MntR is a bacterial transcriptional regulator that senses manganese. The binder is a nanobody, numbered sequentially along its chain rather than by an antibody scheme.

Target sequence: MVSSESLEMYLETILLLEKSHGHAHGVEIARELGVSKASVTKAMKKLQTRGFIYKESYGTITLTERGMELSSSIYKKHELIKRYLMHSLNLEESEAEENACRMEHIVTDSFIKAAKTYLESQDILFR

Starting nanobody: DVQLQASGGGSVQAGGSLRLSCVASQNVEDFLWQGWYRQVPGSQRERVALIFDGNIEYAGSVEGRFTISRDNAKNSIYLQMNNLKPEDSAVYYCRAFDFGFYWGQGTQVTVSS

In silico complex, binder last:
């Protein structure tokens, strides 16, 4: 069974909070995702059981190495899809961001490979 | 495929310094993250230092003594290791990620008291 869309969103959020703020806490995750603290608690339990996070004292959440690898892969797919949508469809950043969030959990590996190839073919002037 | 080549290991007395280098076969700017790991025989590799999209973090055991840095012009990352202790003795590996995960070959660091 693959990770559910919501668990992948939590992992990506934890990654970004941990790397930009040094720590990820449940209240920050709830704020970033616009979800209840109860929802965060349930998600953290599932992620911990699957070996993607540790829960530490005072509500600190830390990615395991396995969690960092998975969250990194999710984040990179998100950024790839966003850039693909902006370049190929001329979507503004906010629209591309919204669609990338929705798409990153359901697209196939073939889609990701094709999008990456397209962006590489346009690379130098894409930015 | 991406290749990483680590170097700079050696033997040093406790309290000494070493600088590790890792040269990549692609622009290091293209990695989402890159860093240094180490392994003592019989243990798992542990992360020592990481650059994630410009943000830097260290394992608690090396914070204040080790400094990771990146030189985009030389496609290299470095680990400056100061005030070395015998417990820092290990094989050190560089690692990177963009869409795949890459390891460099190990370089031995030996710190004698």

The site on MntR is mostly helical. It includes L15, E18 and K19, a stretch from E65 to L80, and K116. All structures and binding outcomes here come from computational prediction, and none from an assay. Each round mutates the nanobody and is compared with the reference, the best design so far, initially the starting sequence.

Round 1 tries L50→D + F52→Q + N55→E in CDR2, and the predicted effect is strongly negative. In the reference, L50 rests on target M68, F52 lies against target L15 and K19, and N55 grazes K19. The variant has no reliable pose. Putting polar groups on nonpolar surfaces is a plausible cause, though the mutations cannot be separated.

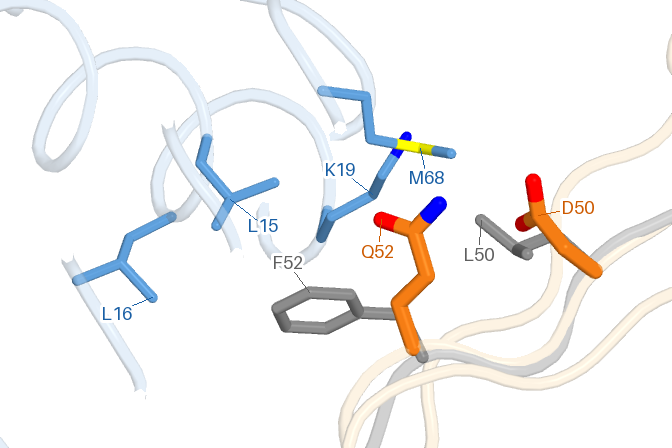
F52→Q and L50→D overlaid on the earlier pose near target L15, K19 and M68, with old side chains gray, new ones orange and target residues blue. Each close-up shows one of several predicted models, with close polar atoms joined by dashes; the discussion ignores those that don't recur across predictions.

Round 2, D30→Y + L32→I + N55→Y, is far inferior by the score. In CDR1, L32 had covered target S72 and Y75, while D30 only brushed target K76. The model cannot place the variant with confidence, so no new contacts show whether the bulky tyrosines or the altered branching at 32 matter more.

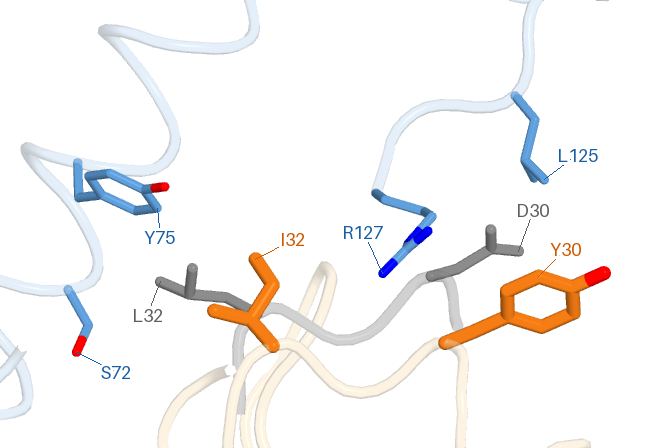
L32→I and D30→Y with target S72, Y75, L125 and R127.

In round 3, F99→T in CDR3 is predicted to destabilize the complex greatly. The phenylalanine sat against target K76, L80 and K116. Threonine keeps both lysines and hydrogen-bonds to K116, but no longer reaches L80. Binder R47 also leaves target M68, and binder E57 approaches the like-charged target E18. A hydrogen bond apparently cannot replace a large nonpolar surface here.

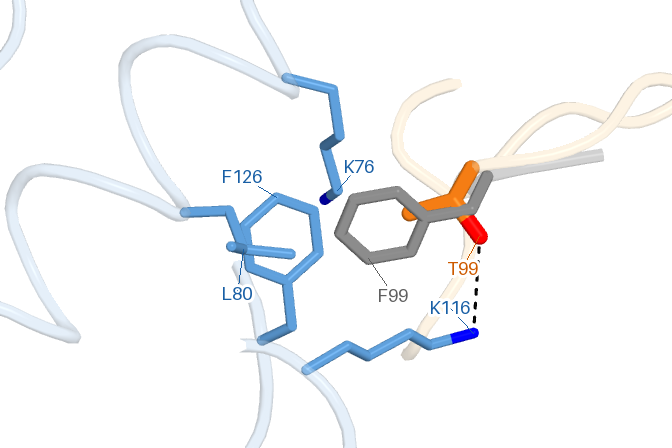
F99→T with target K76, L80, K116 and F126.

For round 4, F52→L + G54→D + E57→T, the predicted effect is positive, and the variant becomes the reference. L52 retains target L15 and K19 and adds E18, while binder L32 gains K19. T57 gives up the glutamate's salt bridge to K19, and position 54 has no lasting contact before or after. Leucine may fit this patch better, but the gain belongs to the three together.

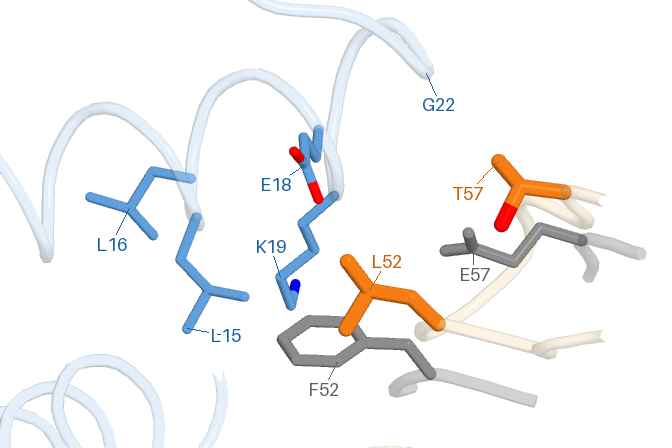
F52→L and E57→T with target L15, E18, K19 and G22.

Round 5 brings L32→M + L50→F + D98→L and is inferior by the score. M32 trades target K19 for L15 and K76, F50 turns a glancing contact with target M68 into a full one, and L98 reaches target F126 where the aspartate skimmed K76. The added packing does not explain the decline.

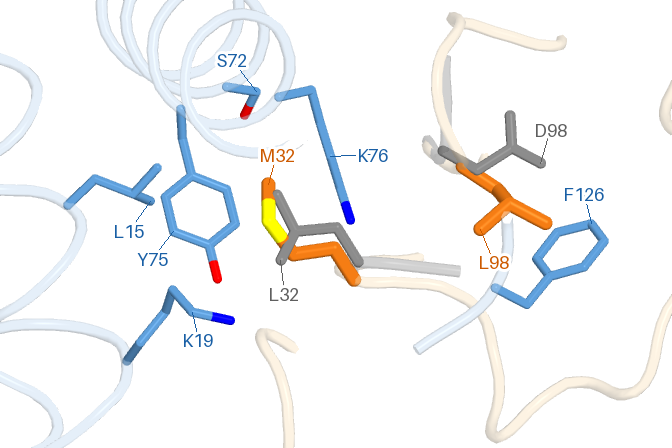
L32→M and D98→L with target L15, K19, S72, Y75, K76 and F126.

D98→G, in round 6, has a negative predicted effect. Both residues make only marginal contact with target K76, and binder F101 gains target S72. The contacts say little, but glycine may loosen CDR3, or the lost charge may have complemented the lysine from a distance.

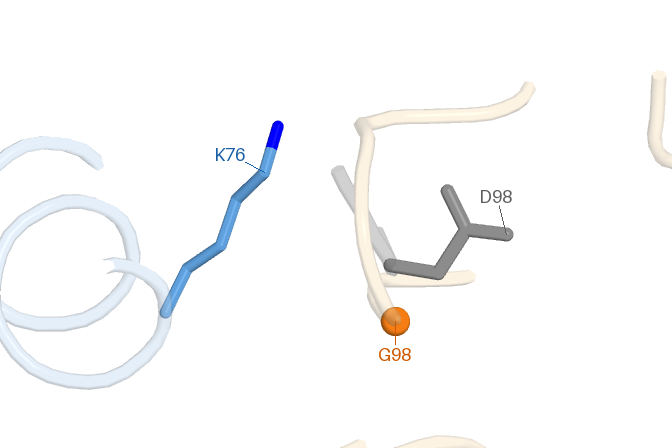
D98→G beside target K76.

Round 7 combines W33→H + L52→D + F101→R, which is predicted to destabilize the complex severely. W33 had lain on target M68 and hydrogen-bonded to S72, L52 had covered target L15, E18 and K19, and F101 had rested on target E69. No dependable pose remains. Making all three packing residues polar at once probably removes too much nonpolar surface.

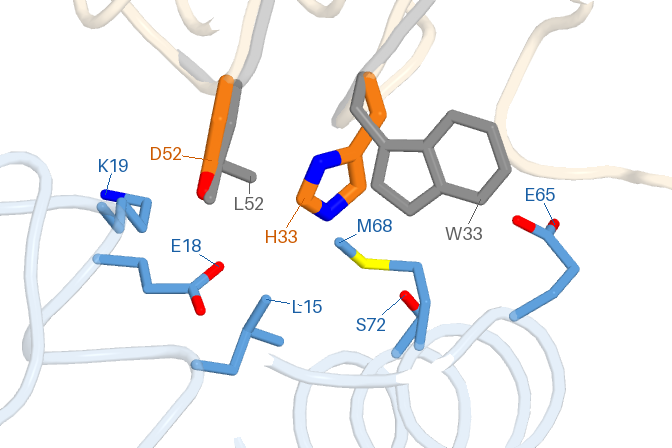
L52→D and W33→H overlaid on the earlier pose near target L15, E18, K19, M68 and S72.

With L32→I + W33→L + F101→P, round 8 is much inferior by the score. I32 exchanges target K19 for L15 and K76, and P101 still meets target E69. L33 stays on target M68 but cannot make the tryptophan's hydrogen bond to S72. Binder F97 also slips off target K76, and binder F99 off F126. The lost hydrogen bond and a proline constraining CDR3 are both possible causes.

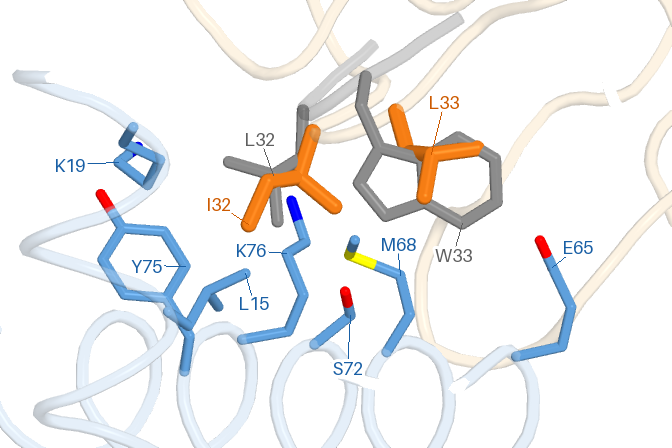
L32→I and W33→L with target L15, K19, M68, S72, Y75 and K76.

The predicted effect of round 9, L52→F + D98→G + G100→D, is negative. F52 touches the same target residues as leucine, and G98 loses the faint contact with target K76. D100 forms salt bridges to target K76 and K116, where glycine had no stable contact. Since D98→G was unfavorable alone, it may be masking any benefit from these charge pairs.

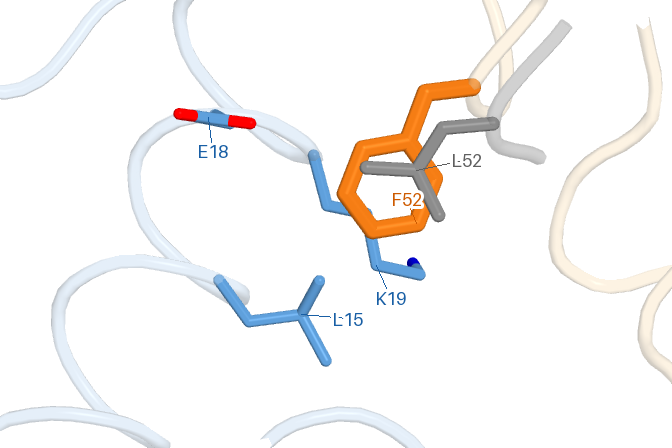
L52→F with target L15, E18 and K19.

Round 10 makes F99→L, and the score is essentially unchanged, so the reference stays. Leucine keeps target K76 and K116 but drops L80 and F126, and binder L32 and D53 lose their packing on target K19. Set beside the threonine result, this suggests that position 99 needs a sizeable hydrophobic side chain, though not necessarily a ring.

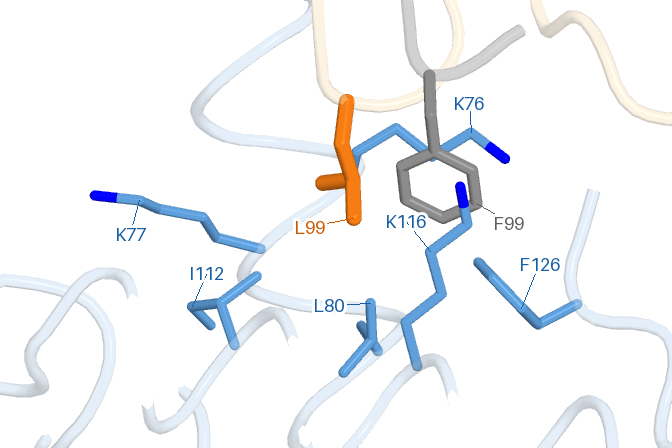
F99→L with target K76, L80, K116 and F126.

In round 11, Q34→M + D53→G + F99→L is superior by the score and becomes the reference. Position 34 has no persistent target contact either way, and G53 surrenders the aspartate's salt bridge to target K19. L99 now leaves target K116, lies against K76, L80, L125 and F126, and makes a backbone hydrogen bond with K76. Binder F97 gains target Y75, and binder F101 gains S72. F99→L was neutral alone, so the gain likely depends on one or both of the other mutations, perhaps through loop shape.

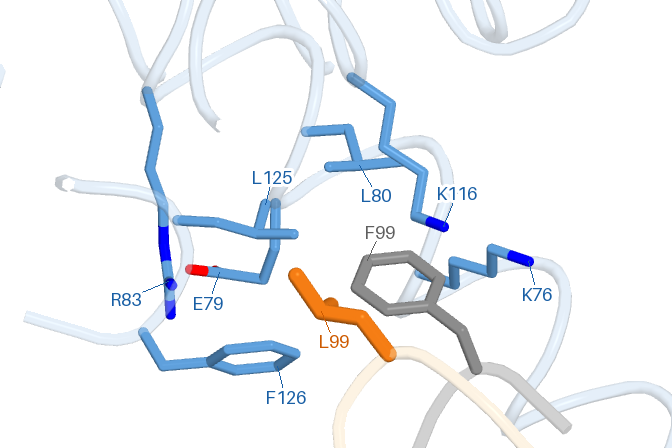
F99→L with target K76, L80, L125 and F126.

Round 12 tests L52→Y, and the predicted effect is sharply negative. Tyrosine hydrogen-bonds to target E18 and reaches M68, but abandons L15 and K19. Binder N55 loses its hydrogen bond to the backbone of target K19, and binder L99 loses K76. Phenylalanine could sit on L15 and K19, so the added hydroxyl seems to draw the ring away and disturb the wider interface.

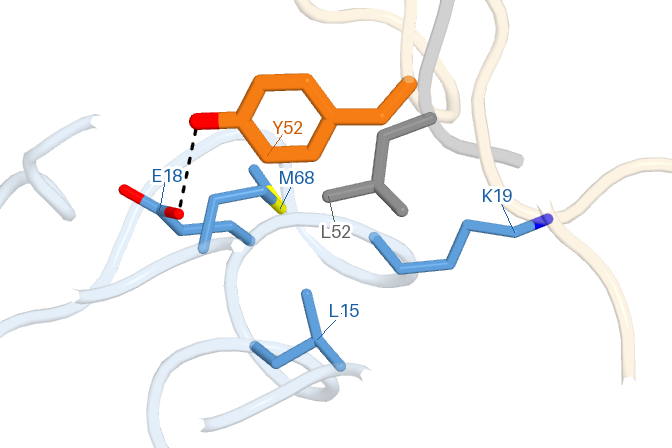
L52→Y with target L15, E18, K19 and M68.

L52→N + N55→H + R95→N, in round 13, is predicted to destabilize the complex heavily. It replaces the leucine on the target's L15 patch, the asparagine that hydrogen-bonds to the backbone of target E18 and K19, and the CDR3 arginine that bridges target E65 and E69. The resulting pose is too uncertain to read, and any of these changes could contribute.

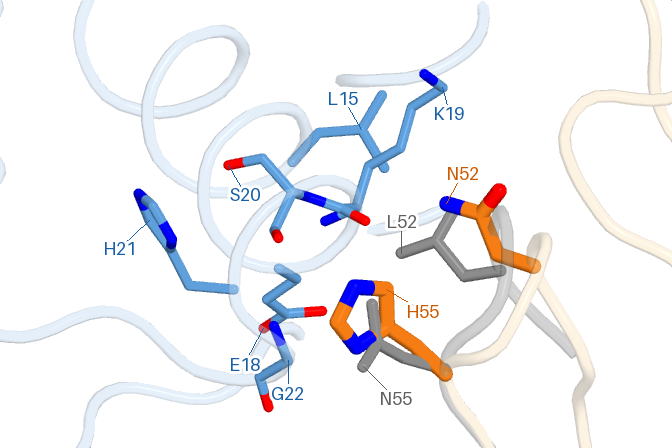
N55→H and L52→N overlaid on the earlier pose near target L15, E18, K19 and G22.

In round 14, G100→D is predicted to stabilize the complex, and it joins the reference. Where glycine offered no side chain, aspartate forms salt bridges with target K76 and K116. Binder L99 gains target E79 while losing its backbone hydrogen bond with K76, and binder R47 gains a hydrogen bond to the backbone of target L63. Charge pairing is the likely benefit, and the same bridges in round 9 were probably outweighed by the accompanying mutations.

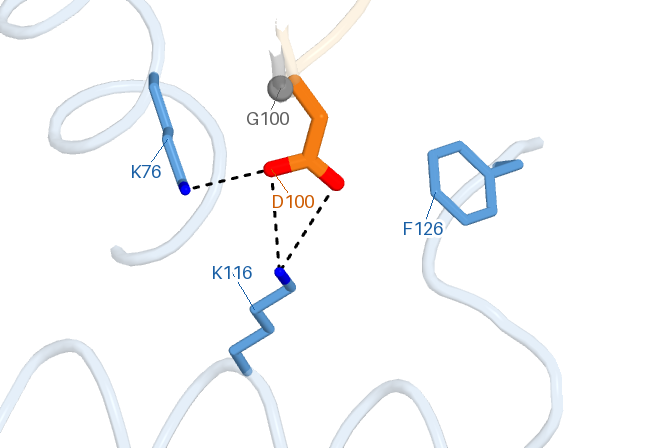
G100→D with target K76, K116 and F126.

Round 15, L50→I + R95→N + F97→S, is far inferior by the score. L50 had only grazed target M68, but R95 paired with target E65 and E69, and F97 covered target S72 and Y75. The model finds no convincing placement, plausibly because CDR3 loses both a charge and a ring.

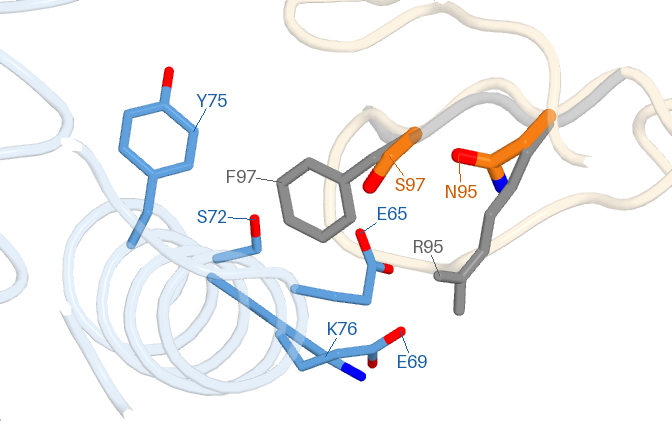
F97→S and R95→N overlaid on the earlier pose near target E65, E69, S72 and Y75.

For round 16, R95→Y + F97→Y + F101→L, the predicted effect is negative. Y95 packs against and hydrogen-bonds to target E65, replacing both salt bridges. Y97 leaves target Y75 and hydrogen-bonds to the backbone of S73, while L101 keeps target E69 but loses S72. The pose shifts, and framework residues Y37 and R47 lose their polar bonds to target E65. Neutral hydrogen bonds appear to be a poor exchange for this charged network, though no mutation is isolated.

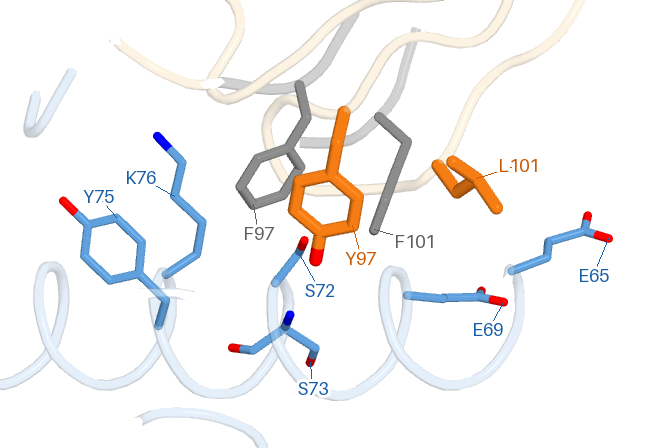
F97→Y and F101→L with target E65, E69, S72, S73 and Y75.

The best design is the round 14 variant, carrying Q34→M + F52→L + D53→G + G54→D + E57→T + F99→L + G100→D. It is far superior to the start by the score, and its interface is predicted with confidence.

Final nanobody: DVQLQASGGGSVQAGGSLRLSCVASQNVEDFLWMGWYRQVPGSQRERVALILGDNITYAGSVEGRFTISRDNAKNSIYLQMNNLKPEDSAVYYCRAFDLDFYWGQGTQVTVSS

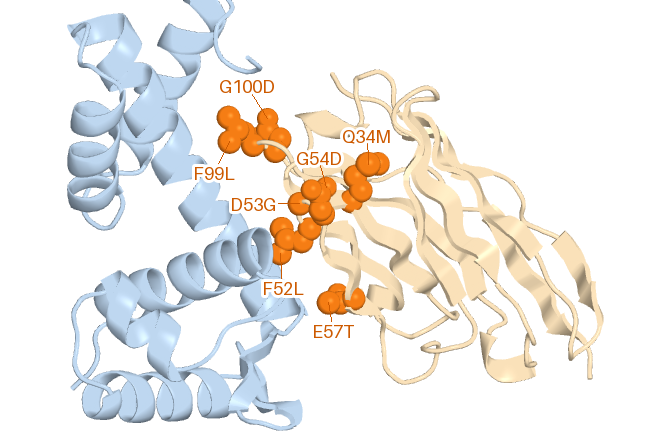
The whole final complex, with MntR pale blue, the nanobody pale orange and side chains that differ from the start as orange spheres.

Against MntR, the predictions favor hydrophobic packing flanked by matched charges. In CDR3, they favor an acid at 100 for target K76 and K116, and a sizeable hydrophobe such as leucine at 99, against target Y75, K76 and E79. In CDR2, they favor leucine at 52 on target L15, E18 and K19, with N55 bonding to the nearby target backbone.

The best design also keeps binder R95, R47 and Y37 around target E65, with R95 reaching E69, and binder L32, W33, F97 and F101 along the target helix from M68 to Y75. These residues, like N55, were changed only in combination or not at all, so their individual importance is less certain.

The predictions argue against tyrosine at 52, threonine at 99 and glycine at 98, and against making several packing residues polar together. Salt bridges to target K19 appear dispensable, and a new hydrogen bond does not seem worth the loss of well-fitted nonpolar contact.